Designing a minibinder against ribosomal protein eS21

This site asks a binder to satisfy the backbone hydrogen bonds of an exposed strand, cover the greasy side chains beside it, and accommodate both positive and negative charges on a helical rim. The target is small ribosomal subunit protein eS21 from Pectinaria gouldii. Nothing here has been measured at the bench: the structures and all effects on binding are computed predictions.

Target sequence: MQNDQGEIVDVYIPRKCSATNNILAAKDHASVQINMAEIDPQTGRMTGKQITYALCGELRRMGEADDSVNRLAMKDKMLSEVFGH

Starting binder: GLPPLEGPGPWLYVEIDFPPALSEEEVKENLAWAFSFAENMAEVSRRSIEKKNFLFRIRYIDEKGKPGEDIFQIPPQ

This is the structural model for those sequences.
């Protein structure tokens, strides 16, 4: 993490696929970024709990992106756990 | 801000951001993928202990370089 004097903390971190940990190619046109943020239902404002996933195009074409994000989001407590597990 | 939220919480905002598309077909494929992705996530959430009310935003840049977006809600039941 950069010091407080730098406003840009995560902007220059190389993009990595959240599921595979491989660096995303700059020209991976099939990649996608998923931003998730929790919303307080009483105020309609973001709670401050948020996370970003980057998924490479290969993962999408393999059909693994849905499962990967759901699994990561449950691990990160953005989605609740599923009954029967 | 966000659009007015309708329905009970808890709410989860999910933004799906695509890189610039190379063709009109790619835009269509990305949108179809995003709607399917959103439906799958909402379906998984309906089977969970705490069901989410979702607000999805799809953000893309079309083959002519024009930004586009689609915003929709998927309720918990």
């Amino acid at each position: 993490m950069q010091n407080d004097q730098g406003e840009i903390v995560d902007v220059y971190i190389p993009r990595k696929c959240s599921a595979t940990n491989n660096i995303l190619a700059a020209k991976d046109h099939a990649s996608v970024q998923i931003n998730m943020a929790e919303i307080d239902p009483q105020t309609g404002r973001m709670t401050g709990k948020q996370i970003t996933y980057a998924l490479c195009g290969e993962l999408r074409r393999m059909g693994e992106a849905d499962d990967s994000v759901n699994r990561l989001a449950m691990k990160d407590k953005m989605l609740s756990e599923v009954f029967g597990h | 801000g966000l659009p007015p939220l309708e329905g009970p919480g808890p709410w989860l905002y999910v933004e799906i951001d695509f890189p610039p598309a190379l063709s009109e077909e790619e835009v269509k494929e990305n949108l179809a993928w995003a709607f399917s992705f959103a439906e799958n996530m909402a379906e998984v959430s309906r089977r969970s202990i705490e069901k989410k009310n979702f607000l999805f935003r799809i953000r893309y840049i079309d083959e002519k370089g024009k930004p586009g977006e689609d915003i929709f809600q998927i309720p918990p039941q």

The binder's first strand pairs with the target through backbone hydrogen bonds, from Trp11, Tyr13, Glu15 and Asp17 to target Ile39, Ala37, Asn35 and Gln33 respectively. The following loop meets target His29. The binder's helix then presents Trp33, Phe37 and Met41 to the hydrophobic surface, and the next loop runs along the target's C-terminal tail. All mutations are in the binder, and each step is made on and compared with the incumbent, the best design so far.

1. Trp11Phe and Val14Phe, both in the first strand, leave predicted binding about unchanged. Phe11 still rests on target Ile39, but loses the backbone hydrogen bond to it and the contact with target Pro41. Phe14 lies against target Met36 as valine does. Both positions stay hydrophobic, which may explain the tolerance, and the starting design remains the incumbent.

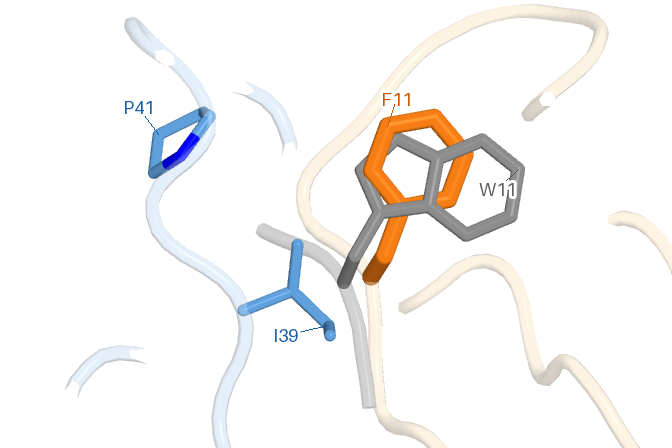
Trp11Phe beside target Ile39 and Pro41, with the old side chain gray, the new one orange and target residues blue. The close-ups each come from a single predicted structure, whose polar contacts are dashed; the discussion ignores those that don't recur across predictions.

2. Leu12Ser in the strand and Phe37Lys in the helix make no real difference to predicted binding and are not kept. Serine largely gives up leucine's contacts with target Met36 and Met78. Lys37 loses target Ile34, but stays against target Asp66 and Val69 and hydrogen bonds to Asn70 and the Asp66 backbone. These polar gains may offset the lost hydrophobic cover.

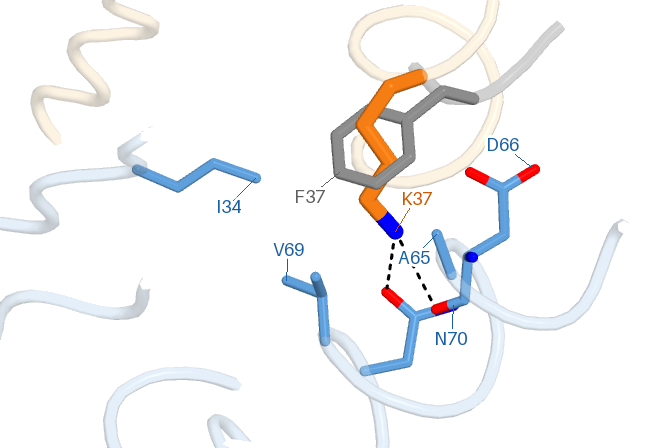
Phe37Lys with target Ile34, Ala65, Asp66, Val69 and Asn70.

3. Leu22Ser in the loop before the helix, with Trp33Tyr in the helix, is predicted to weaken binding, so the incumbent stays. Ser22 lets go of target His29. Tyr33 keeps target Arg60 and Ala65 but misses Val32, which the larger indole reaches. Less buried surface is a plausible cause, although this step cannot divide the blame between the mutations.

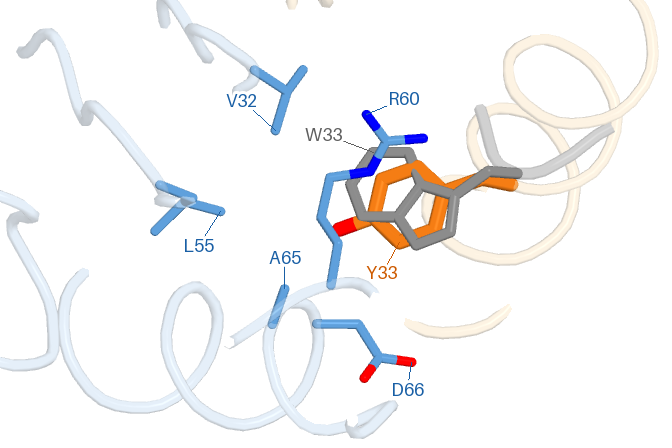
Trp33Tyr among target Val32, Leu55, Arg60, Ala65 and Asp66.

4. With the loop mutations Leu22Tyr and Lys51Phe, predicted binding is probably reduced, and both are dropped. Tyr22 preserves the contact with target His29. Lys51 only grazes target Phe83, whereas Phe51 settles against target Glu38 and Leu79. Meanwhile, binder Arg47 loses its backbone bond to the tail and binder Trp11 no longer packs against target Ile39, so the new contacts may come at a price.

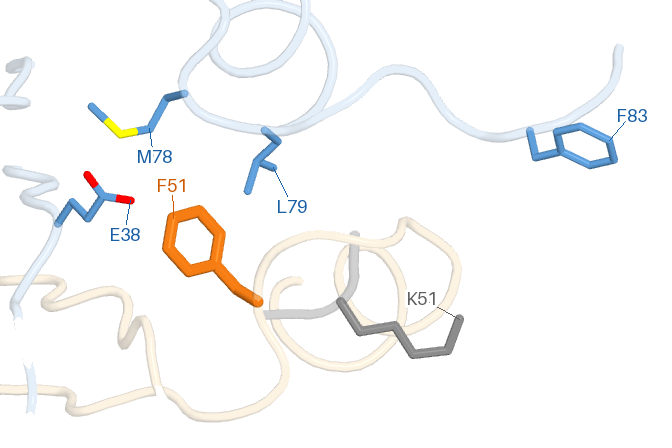
Lys51Phe with target Glu38, Met78, Leu79 and Phe83.

5. Asn30Val and Met41Trp, both helical, give about the same predicted binding as the incumbent, which stands. Valine cannot make asparagine's hydrogen bond to target Arg60. Trp41 retains target Met36 and Leu79, adds Val69 and Ala73, and hydrogen bonds to Asn70. However, binder Leu12, Val14 and Ile16 lose contacts, suggesting that the bulky ring gains ground at the strand's expense.

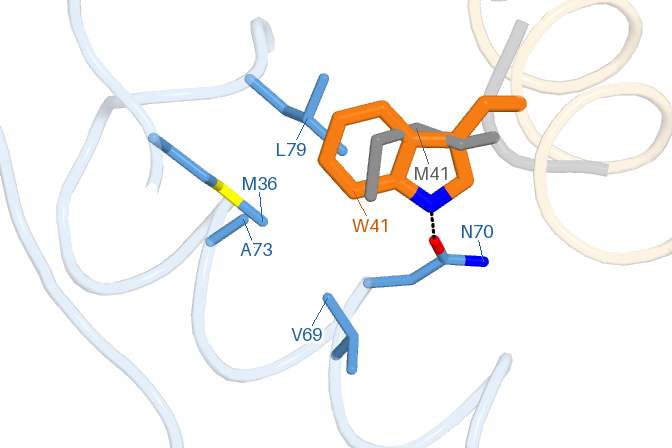
Mutation Met41Trp amid target Met36, Val69, Asn70, Ala73 and Leu79.

6. Val14Thr, Asn30Gln and Trp33Tyr together are predicted to weaken binding and are discarded. Thr14 still meets target Met36, but Gln30 loses the hydrogen bond to target Arg60. Tyr33 keeps target Arg60 and trades Val32 and Ala65 for a hydrogen bond to Asp66. Exchanging nonpolar contact for a polar one may be costly, though the tyrosine again does not come alone.

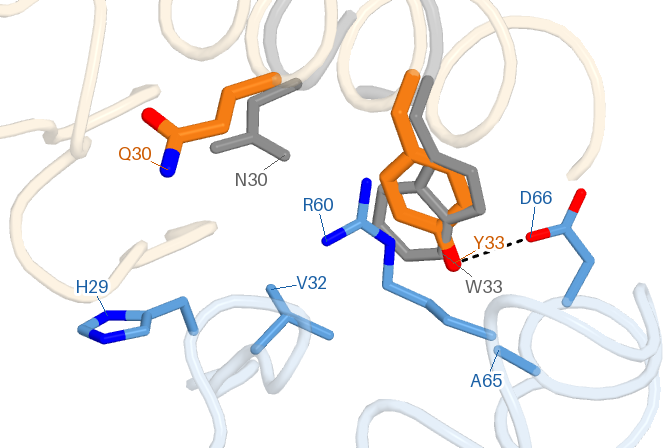
Trp33Tyr and Asn30Gln with target His29, Val32, Arg60, Ala65 and Asp66.

7. Predicted binding is essentially unchanged by Ile49Pro, in the loop after the helix, and Ile61Val, in the second strand. Ile49 makes a backbone hydrogen bond with target Glu81 and leans on target Phe83. Proline, which has no amide hydrogen, only brushes Glu81, so those contacts appear dispensable. Position 61 has no lasting target contact either way. Neither mutation is retained.

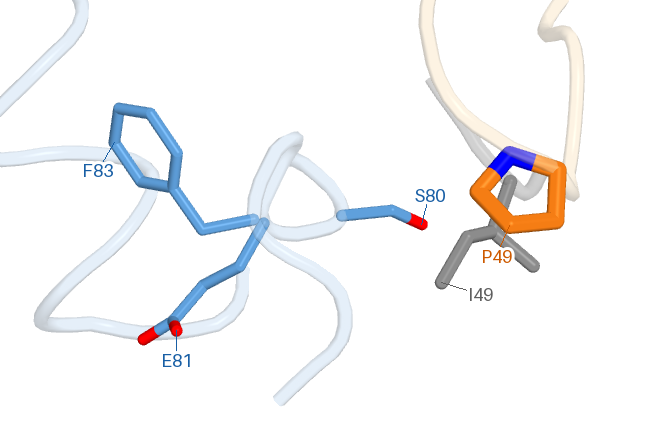
Ile49Pro near target Ser80, Glu81 and Phe83.

8. Ile16Pro, Glu25Ala and Ile49Pro leave predicted binding level, and the incumbent holds. Pro16 keeps isoleucine's contact with target Ile34, helical position 25 stays off the interface, and Pro49 again only skims target Glu81. Proline often disrupts strands, and binder Leu12 does lose target Met36 and Met78. The contacts do not explain why this costs so little.

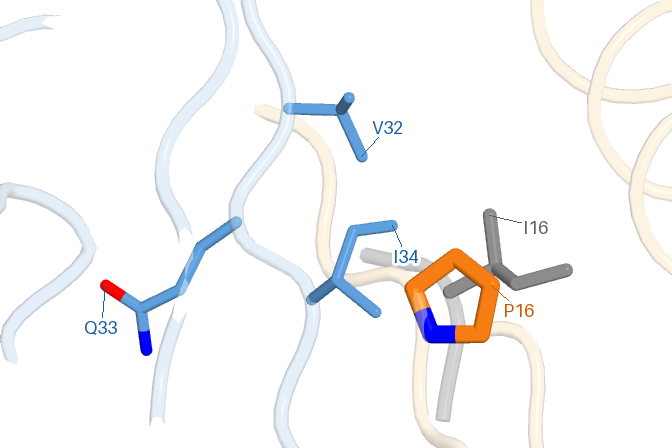
Ile16Pro alongside target Val32, Gln33 and Ile34.

9. Glu15Ser in the strand and Asn40Tyr in the helix probably reduce predicted binding and are set aside. Ser15 keeps the hydrogen bonds to target Asn35 but loses the packing that the longer glutamate provides. Tyr40 spreads over target Asp66, Asp67 and Asn70, with its hydrogen bond going to Asp67 instead of Asn70. Binder Trp11, Leu12 and Trp33 also shed contacts, which may outweigh the ring's extra reach.

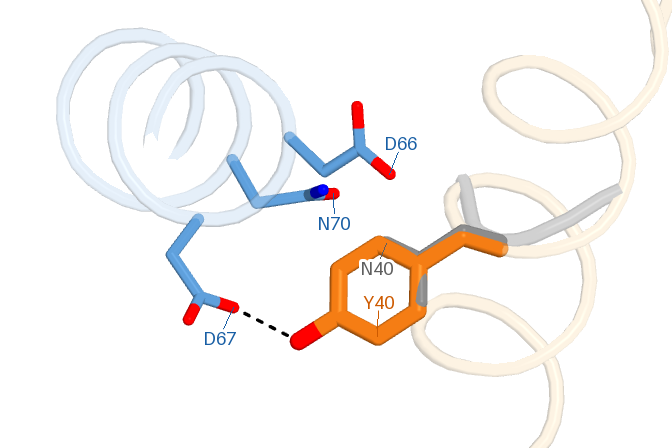
Asn40Tyr with target Asp66, Asp67 and Asn70.

10. Pairing Ile49Pro with Pro76Asn, near the binder's C terminus, has no appreciable effect on predicted binding. This time Pro49 keeps the contact with target Phe83 while losing the backbone bond to target Glu81. Neither residue at position 76 engages the target steadily. The tail seems to accept several arrangements of the loop, and the starting design is still the incumbent.

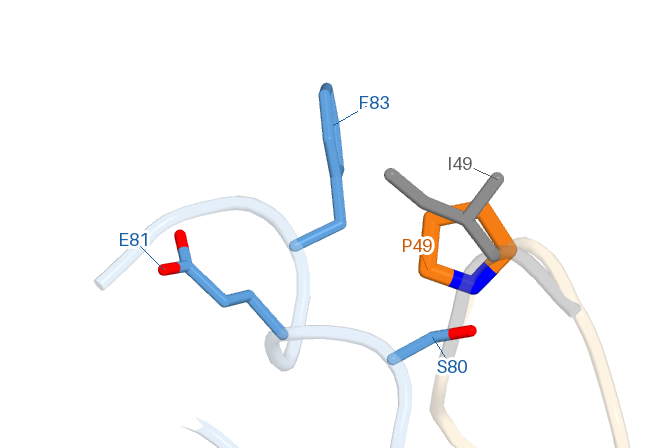
Ile49Pro with target residues Ser80, Glu81 and Phe83.

11. Arg47Lys at the helix end and Glu50Lys in the next loop leave predicted binding much as it is, and are not adopted. Lys47 loses the backbone bond to target Phe83 and lightly touches target Val82. Position 50 keeps its hydrogen bond to target Ser80 despite the charge reversal, presumably because that bond uses the binder's backbone.

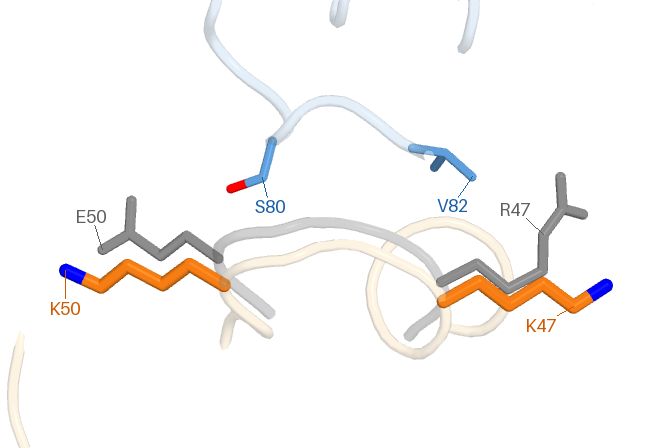
Arg47Lys and Glu50Lys near target Ser80 and Val82.

12. After Leu12Ile, Trp33Tyr and Ile49Val, predicted binding is about unchanged, so none is carried forward. Ile12 shifts from target Met36 and Met78 to Glu38, and Val49 preserves isoleucine's tail contacts. Tyr33 makes the same trade as in step 6, losing target Val32 and Ala65 and bonding to Asp66. Any cost of tyrosine therefore seems to depend on its company, perhaps offset here by gains such as binder Asp17's added hydrogen bond to target Gln33.

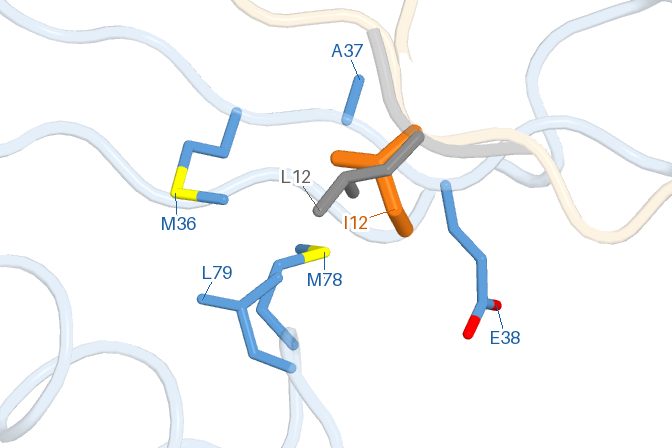
Leu12Ile among target Met36, Ala37, Glu38, Met78 and Leu79.

13. Ile49Pro and Lys52Leu, in the same loop, are predicted to strengthen binding slightly, making this design the incumbent. Pro49 exchanges target Glu81 and Phe83 for Val82, and Leu52 has less contact with target Leu79 than lysine does. Binder Val44 now meets target Phe83, binder Asn40 moves its hydrogen bond from target Asn70 to Asp66, and binder Trp11 loses its backbone bond. Since the earlier Pro49 designs are neutral, Leu52 or the combination may be helping the tail settle.

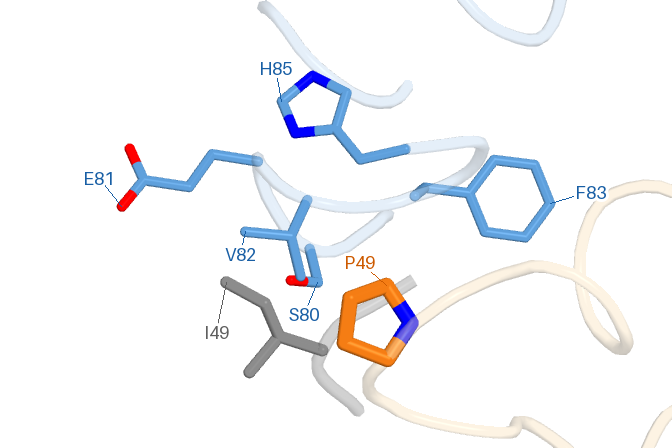
Ile49Pro with target Ser80, Glu81, Val82, Phe83 and His85.

14. Adding Asn40Arg and Lys51Pro improves predicted binding slightly, and both join the incumbent. Where asparagine offers a neutral hydrogen bond, Arg40 lies against target Asp66 and forms a salt bridge with it. Position 51 has no stable target contact before or after. Charge pairing is the simplest explanation, but proline could also contribute by stiffening the loop.

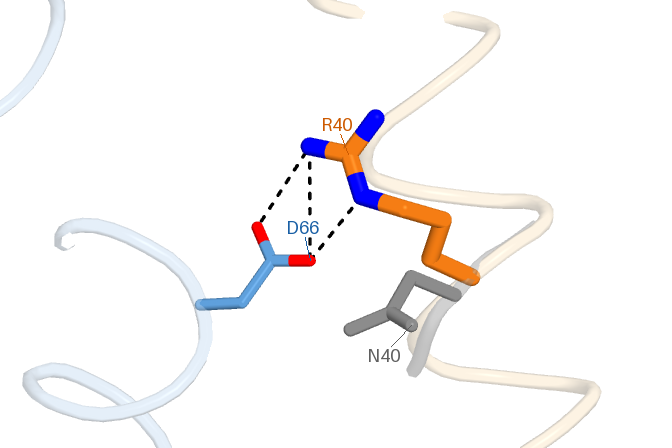
Asn40Arg beside target Asp66.

15. Arg40His and Arg47Ser, both in the helix, are predicted to weaken binding greatly and are rejected. Histidine, shorter and mostly uncharged at neutral pH, still touches target Asp66 but forms no salt bridge. Position 47 has only glancing contact with the tail as either residue. The lost bridge is the likelier cause, although removing Arg47's charge may add to so large a drop.

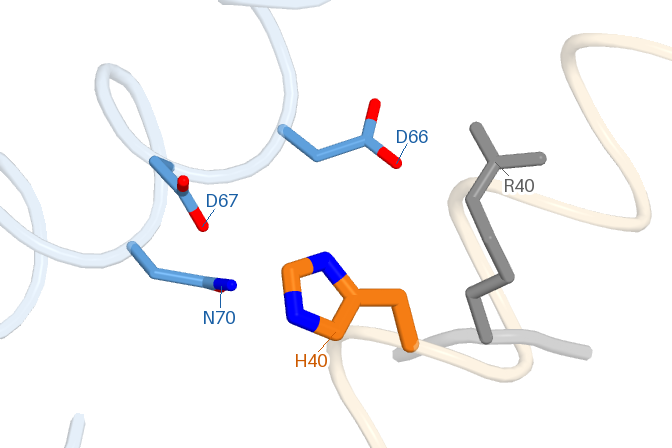
Arg40His with target Asp66, Asp67 and Asn70.

16. With Ala21Gly in the loop before the helix, Phe35Arg in the helix and Ile61Thr in the second strand, predicted binding is improved, and this design becomes the incumbent. None of the old residues has steady target contact, and of the new ones only Gly21 grazes target His29. Binder Pro20 loses its hydrogen bond to that histidine, and binder Phe37 loses target Ile34. The contacts do not explain the gain, which might arise within the binder's own fold.

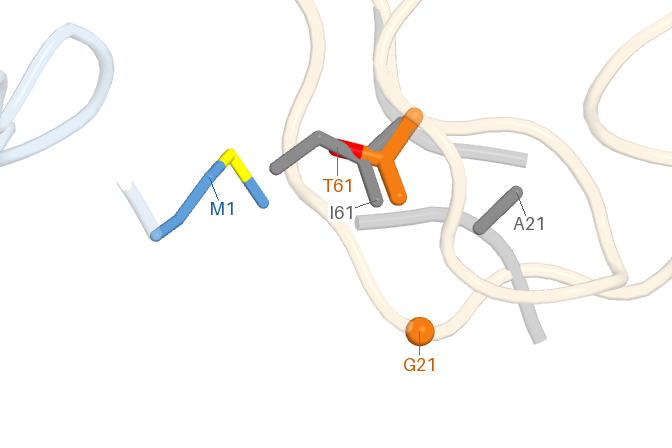
Ala21Gly and Ile61Thr, with the old binder laid onto the new pose and target Met1 drawn.

The best design overall comes from step 16 and is predicted to bind far better than the start. It carries Ala21Gly, Phe35Arg, Asn40Arg, Ile49Pro, Lys51Pro, Lys52Leu and Ile61Thr.

Final binder: GLPPLEGPGPWLYVEIDFPPGLSEEEVKENLAWARSFAERMAEVSRRSPEPLNFLFRIRYTDEKGKPGEDIFQIPPQ

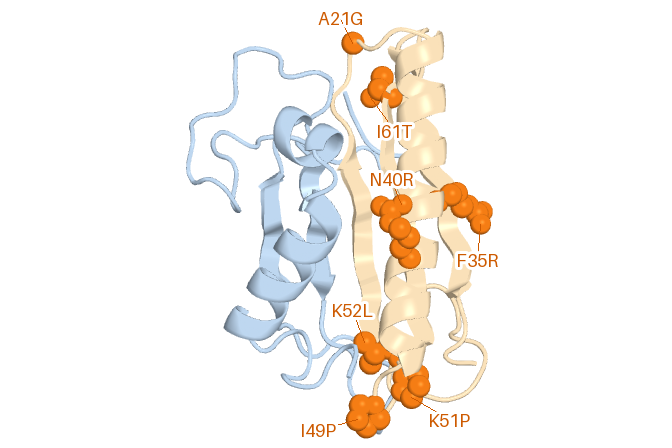
The whole final complex, with the target pale blue, the binder pale orange and side chains that differ from the start as orange spheres.

The predictions favor a binder strand that pairs through Tyr13, Glu15 and Asp17 with target Ala37, Asn35 and Gln33, while hydrophobic side chains at binder positions 14, 16 and 18 cover target Met36, Ile34 and Val32. On the binder's helix, they favor a large aromatic at 33, with tryptophan the safest choice for spanning target Val32, Arg60 and Ala65, and a long cation at 40 facing target Asp66. Nonpolar binder residues Met41, Val44 and Pro49 hold the target's tail around Val82 and Phe83, and binder Leu22 covers target His29.

The choices to avoid are histidine and probably tyrosine at 40, and serine and probably tyrosine at 22, although each appears only alongside another mutation. Extra aromatic bulk at 14, 41 or 51 brings no predicted benefit in the combinations tried, whereas positions outside the interface deserve attention even when the contacts cannot show why.